# Nanobody replacements against a Syntrophomonadaceae DUF2922 domain-containing protein

Target sequence: MAIERTIEMGFNTSLNKNHTIRIAGAKAAATAQEISAVMDTLVTKDVFVGNNGTLNSKKSARLVTRQTDDFDIA

Starting nanobody, numbered sequentially along the chain: QVQLQESGGGLVQAGGSLRLSCAASGRTVSSYALGWFRQAPGKEREFVAAINWGGTILYDADSVKGRFAISRDNAKNTVYLQMNSLKPEDTAVYYCAAFPTLAGYVLEGINDYWGQGTQVTVSS

The two are predicted to dock like this:
Amino acid sequence: MAIERTIEMGFNTSLNKNHTIRIAGAKAAATAQEISAVMDTLVTKDVFVGNNGTLNSKKSARLVTRQTDDFDIA
Amino acid sequence: QVQLQESGGGLVQAGGSLRLSCAASGRTVSSYALGWFRQAPGKEREFVAAINWGGTILYDADSVKGRFAISRDNAKNTVYLQMNSLKPEDTAVYYCAAFPTLAGYVLEGINDYWGQGTQVTVSS
Repeated sequence: MAIERTIEMGFNTSLNKNHTIRIAGAKAAATAQEISAVMDTLVTKDVFVGNNGTLNSKKSARLVTRQTDDFDIA
Repeated sequence: QVQLQESGGGLVQAGGSLRLSCAASGRTVSSYALGWFRQAPGKEREFVAAINWGGTILYDADSVKGRFAISRDNAKNTVYLQMNSLKPEDTAVYYCAAFPTLAGYVLEGINDYWGQGTQVTVSS
């Protein structure tokens, strides 16, 4: 059994595209306030994300938890 | 830009130890966290460990906790992964990667840099 947690932060970009930045290895219980503040900082810094342009505004954030239980088919 | 070169992989018996090295070069290396990922055949890539320039461990996977230790030599711009008590389940290609950080979080999807990988094989 494997459990992986990632926080996905979605943004609207300067080129009217969507771009996702992920927090890898999200073990601690992050609060909505903490994540929103991280996203605000990335928008305020006008972070460049390549072909998608720069981060323009916050769109969404979610915690993605993936649990993998392998069947033994050998 | 950041360039990463892994070394130290190989074949080792279960219960043994191995130390991986990741030499980083390029401009502004000190502003990145360096970390290790691994991918076994037929499995998805797993985040193993990461450390910032100041030596703070930012991530340490439960699957290897107590057995693997990440460390950093800033004079050599090198990150090490000491792997002890190795199990066959640790067999994988190990990749070094560099990520920006913010508020102690490792951020994927901005300017991510990856090494080419080094094979670790643990025999039973």

All structures and binding effects here are predictions from modelled interfaces, not measurements.

## 1. V106Y/L107Y

With V106Y/L107Y in CDR3, the nanobody is predicted to bind far more weakly than the starting design, which remains the template. In the template, Val106 makes a backbone hydrogen bond with target Ala24, and Leu107 rests against target Ile21 and Leu42. The candidate has no reliable pose. Two bulky rings may crowd this stretch, but their effects cannot be separated.

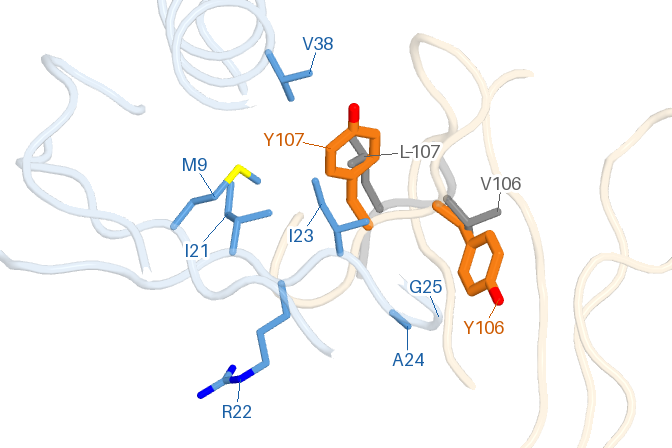
V106Y/L107Y near target Ile21, Arg22, Ile23 and Ala24, with old side chains gray, new ones orange and target residues blue. These views use one predicted model apiece and draw its polar contacts as dashes; the description keeps to bonds found in a majority of the models.

## 2. Y105R

Predicted affinity falls sharply with Y105R in CDR3, so the template stays. Tyr105 lies against target Ile23 and Val38 and hydrogen-bonds to target Glu34. Arginine could in principle pair with that glutamate, yet no dependable pose emerges. A flexible, charged chain is probably a poor substitute for a ring on this nonpolar surface.

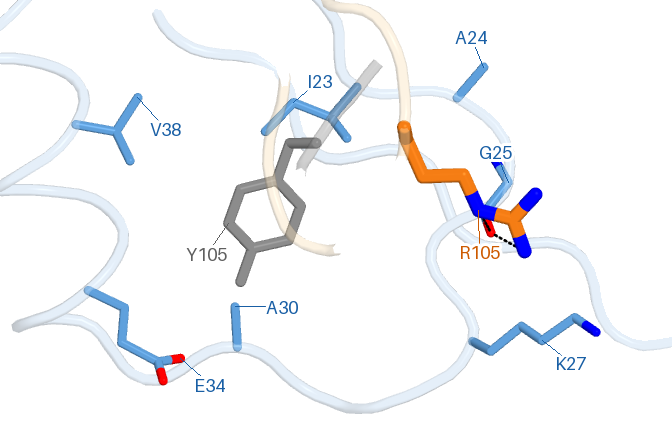
Y105R beside target Ile23, Glu34 and Val38.

## 3. V106M

V106M in CDR3 is predicted to bind more tightly and becomes the template. Met106 keeps the backbone hydrogen bond to target Ala24 and also packs against that residue, which may explain the gain. Framework Glu46 now sits near target Glu4, a like-charge pairing that is unlikely to help.

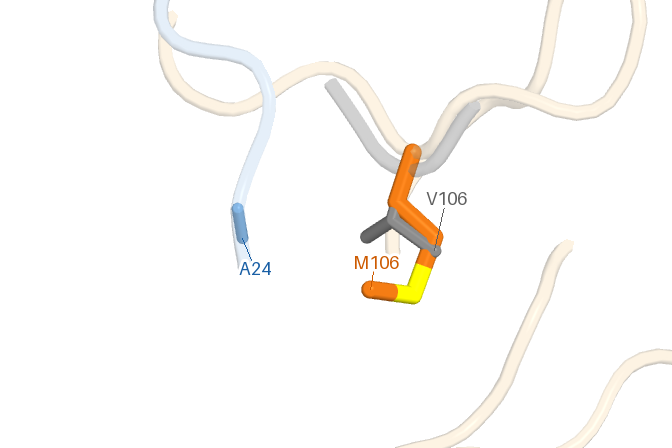
V106M beside target Ala24.

## 4. L102K

The CDR3 replacement L102K causes a large decrease in predicted affinity and is dropped. Leu102 covers target Val38, Thr41 and Leu42 on a helix. Lys102 holds no lasting contact, and the nanobody docks differently. Burying a charge on this largely nonpolar patch is presumably too costly.

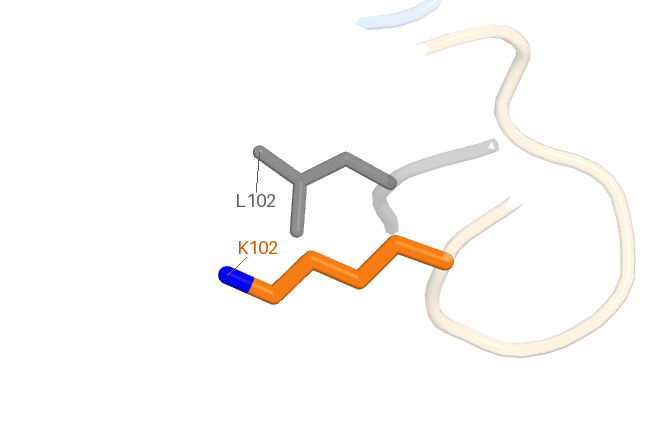
L102K, with the old binder superposed on the candidate's pose.

## 5. P100Q/A103M

Predicted affinity increases with P100Q/A103M in CDR3, and both replacements enter the template. Ala103 only grazes target Val38, whereas the longer Met103 lies against target Ala37 and Val38. Position 100 has no persistent target contact as either residue, though removing proline could change the loop's flexibility. This candidate alone cannot assign the gain to either replacement.

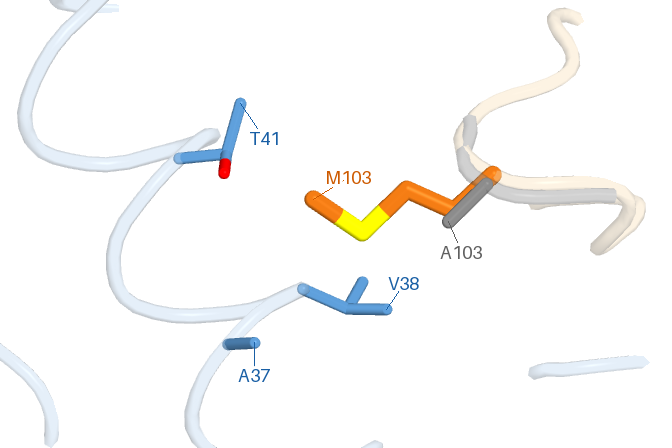
A103M beside target Ala37, Val38 and Thr41.

## 6. Y105F/N111V

The candidate carrying Y105F/N111V in CDR3 is predicted to bind much more weakly, and the template is kept. Phenylalanine retains the ring that meets target Ile23 and Val38 but lacks the hydroxyl that bonds to target Glu34. The resulting pose is uncertain. Losing that bond is a plausible cause, although Asn111, which has no stable target contact, may help shape the loop.

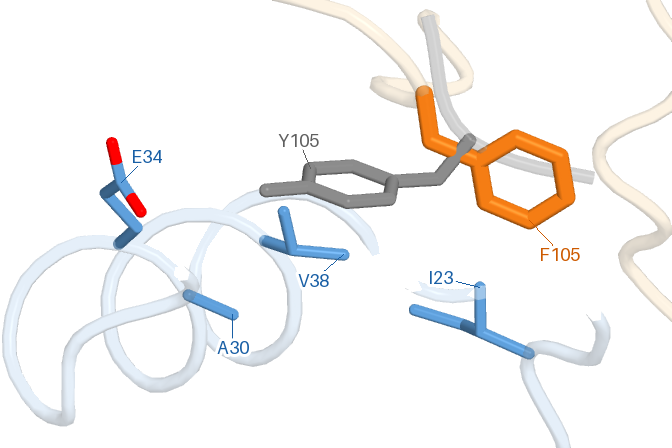
Y105F near target Ile23, Glu34 and Val38.

## 7. Y59L/L102F

Y59L/L102F, spanning CDR2 and CDR3, lowers predicted affinity greatly and is not kept. Leu59 touches target Gly25, as Tyr59 does. Phe102 keeps target Thr41 and Leu42 but trades Val38 for Lys45, further along the helix. Elsewhere, binder Leu107 gains target Ile23, while framework Phe47 loses target Ala24. The ring may fit less well than leucine, but Y59L could share the responsibility.

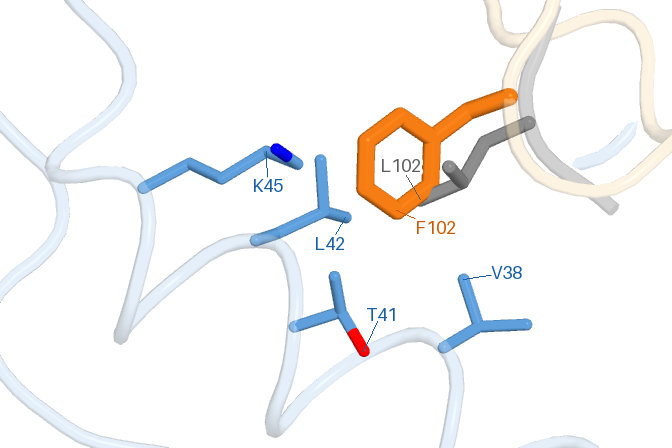
L102F against target Val38, Thr41, Leu42 and Lys45.

## 8. F99L/M106V

With F99L/M106V in CDR3, the nanobody is predicted to bind more tightly, making this the new template. Position 106 returns to valine and keeps its backbone bond to target Ala24. Neither Phe99 nor Leu99 stays in contact with the target.

The contact changes lie elsewhere: binder Tyr59 gains target Lys27, binder Leu107 gains target Ile23, and binder Glu108 shifts its packing from target Arg22 to Ala24. Since methionine was favored at 106 earlier, Leu99 may be helping indirectly by resettling the loop, but it is not tested alone.

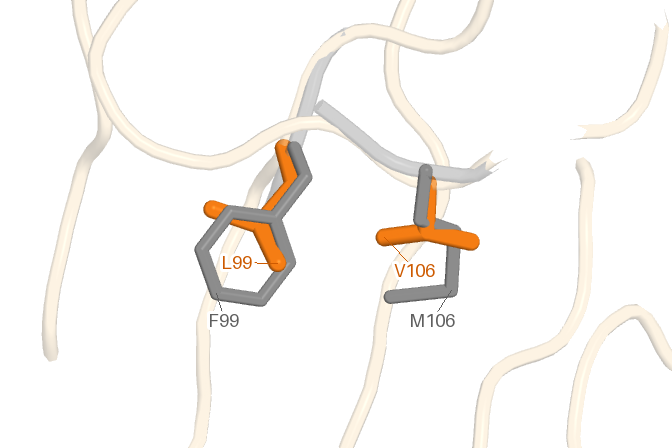
F99L/M106V, with no target residue near enough to be drawn.

## 9. Y59T/V106E

A steep drop in predicted affinity follows Y59T/V106E, in CDR2 and CDR3, and the template stands. Tyr59 lies against target Gly25 and Lys27, which the short threonine may struggle to reach. Glu106 adds a charge where the binder backbone bonds to target Ala24. Either could hurt, and no trustworthy pose is available to distinguish them.

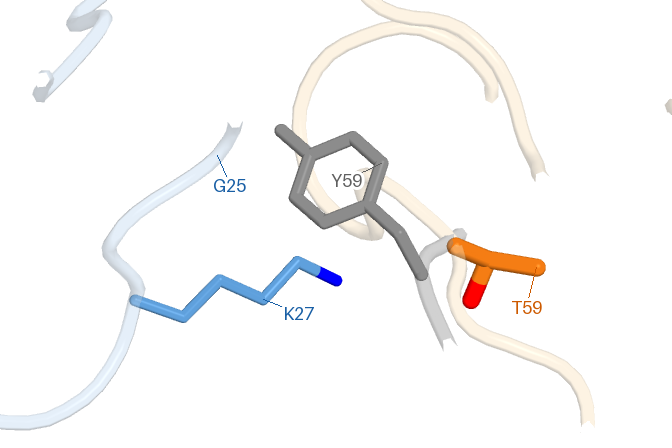
Y59T near target Gly25 and Lys27, with the candidate superposed on the template's pose.

## 10. L107Q/E108V

L107Q/E108V in CDR3 is predicted to bind far more weakly and is set aside. In the template, Leu107 nestles among target Ile21, Ile23 and Leu42, while Glu108 pairs its backbone with target Arg22 and touches Ala24. Neither new residue maintains a contact. The pose shifts, and binder Glu44, Phe47 and Tyr59 lose packing against target Arg66, Gly25 and Lys27, respectively. A polar amide probably suits the hydrophobic cluster poorly, though Val108 may contribute.

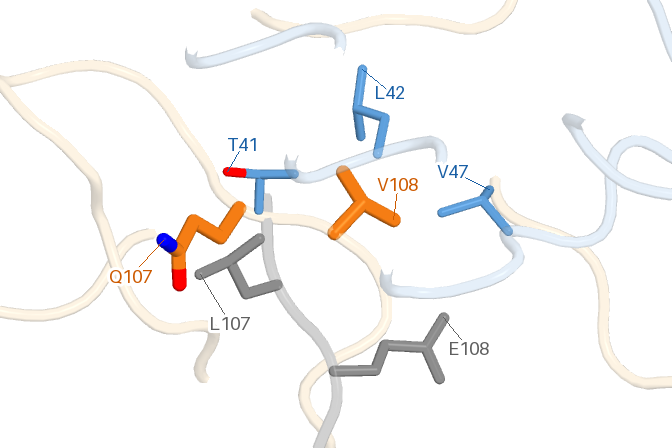
L107Q/E108V near target Thr41, Leu42 and Val47, with the old binder superposed on the candidate's pose.

## 11. L107G

L107G alone sharply decreases predicted affinity, leaving the template unchanged. Glycine has no side chain to offer target Ile21, Ile23 and Leu42, and it makes CDR3 more flexible. The contacts at this position vanish and the nanobody adopts another pose, suggesting that Leu107 anchors the loop.

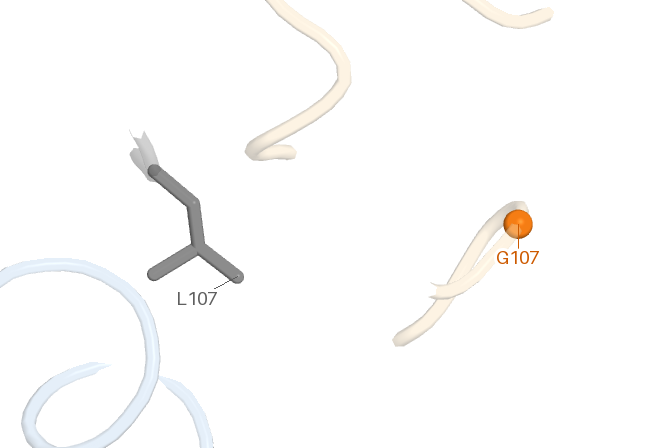
L107G, with the old binder overlaid on the candidate's pose.

## 12. D112E

Predicted affinity is essentially unchanged by D112E in CDR3, which is not adopted. Neither residue contacts the target consistently, and lengthening the side chain while keeping its charge appears to matter little here.

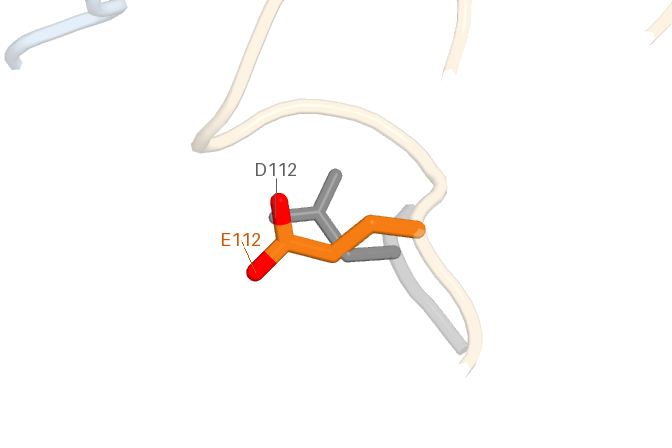
D112E, with no target residue within drawing distance.

## 13. L102Q/L107W

The CDR3 pair L102Q/L107W is predicted to bind much more weakly, so the template holds. Of Leu102's partners on the target helix, Gln102 only brushes Thr41. Trp107 leaves target Ile21 and Ile23 and, in a changed pose, lies on target Thr41, Leu42 and Lys45. Tryptophan may be too large for the leucine site and glutamine too polar for the helix, but the two effects are confounded.

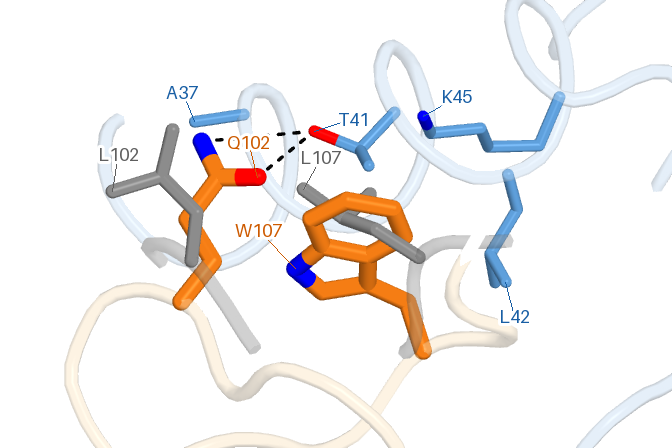
L102Q/L107W near target Ala37, Thr41, Leu42 and Lys45, with the old binder overlaid on the candidate's pose.

## 14. L102N/M103L

Predicted affinity decreases greatly with L102N/M103L in CDR3, and neither is carried forward. Together, Leu102 and Met103 cover target Ala37, Val38, Thr41 and Leu42. Both replacements lose hold of this helix, and the binder sits differently. The polar Asn102 is the likelier cause, given the other results at that position, though Leu103 is not tested separately.

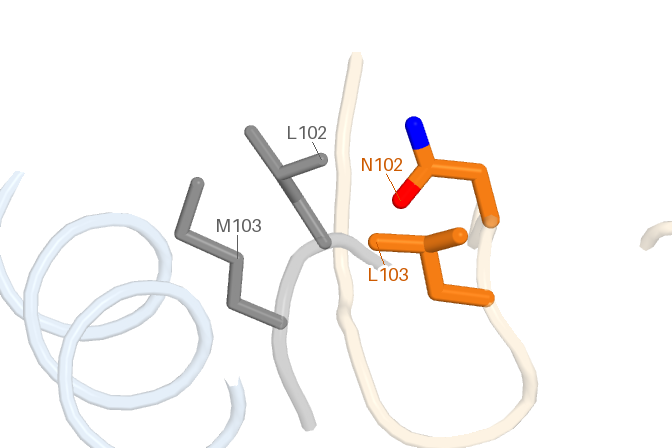
L102N/M103L, with the old binder superposed on the candidate's pose.

## 15. V106R/G109A

With V106R/G109A in CDR3, the nanobody is predicted to bind far more weakly, and the template is retained. Val106 and Gly109 hydrogen-bond through their backbones to target Ala24 and His19, respectively. The candidate yields no convincing pose. Arginine adds bulk and charge, while alanine restricts backbone shapes open to glycine, so either might disturb these bonds.

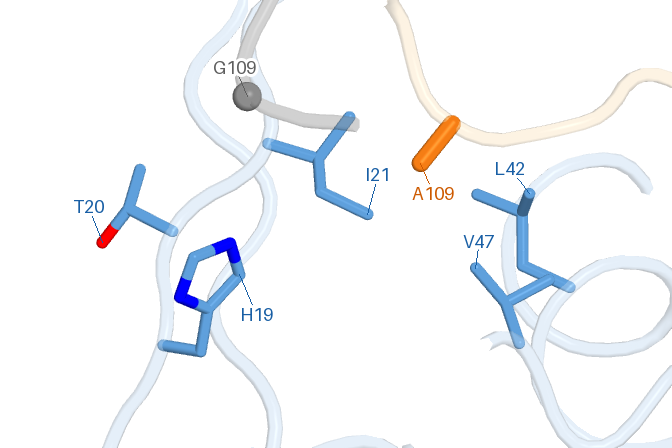
G109A near target His19, Thr20 and Ile21, with the candidate overlaid on the template's pose.

## 16. M103A

M103A in CDR3 leaves predicted affinity about the same, and the template keeps methionine. Met103 lies against target Ala37, Val38 and Thr41, whereas Ala103 just skims Val38. That extra packing appears to add little here, which hints that P100Q mattered in candidate 5.

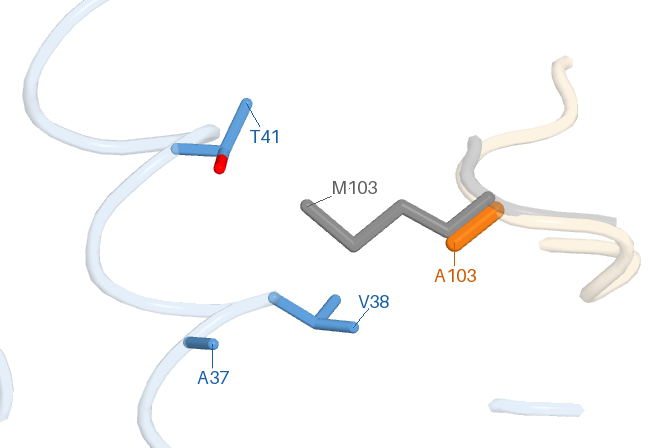
M103A beside target Ala37, Val38 and Thr41.

## What this target wants

The best design is candidate 8, which carries F99L/P100Q/A103M relative to the start. It is predicted to bind far more tightly than the starting nanobody, with moderate confidence in the modelled interface.

Final sequence: QVQLQESGGGLVQAGGSLRLSCAASGRTVSSYALGWFRQAPGKEREFVAAINWGGTILYDADSVKGRFAISRDNAKNTVYLQMNSLKPEDTAVYYCAALQTLMGYVLEGINDYWGQGTQVTVSS

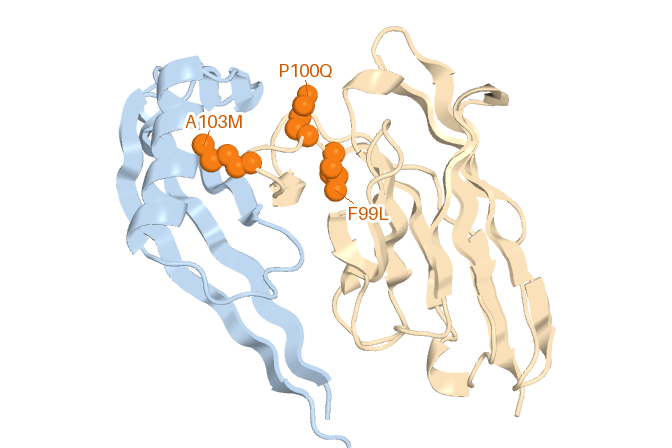
The whole final complex, with the target pale blue, the binder pale orange and side chains that differ from the start as orange spheres.

The predictions favor medium-sized aliphatic side chains at two CDR3 positions: Leu102 on target Val38, Thr41 and Leu42, and Leu107 among target Ile21, Ile23 and Leu42. They also favor Tyr105, with its ring on target Ile23 and Val38 and its hydroxyl toward Glu34.

Binder Val106, Glu108 and Gly109 supply backbone hydrogen bonds to target Ala24, Arg22 and His19, and binder Ile110 covers target Ile21 and Val47. Position 106 accepts valine or methionine, and 103 accepts alanine or methionine. Leu99 and Gln100 are worth keeping, although contacts do not explain their apparent benefit.

Outside CDR3, the models retain binder Phe47 and Tyr59 against the target loop containing Gly25. They also show salt bridges from binder Glu44 to target Arg66 and from binder Asp62 to target Lys27, neither tested by replacement.

The clearest things to avoid are lysine at 102, arginine at 105 and glycine at 107. Paired replacements also argue, less directly, against polar or aromatic residues at 102 and 107, charged or aromatic residues at 106, smaller residues at 59, and removing the Tyr105 hydroxyl.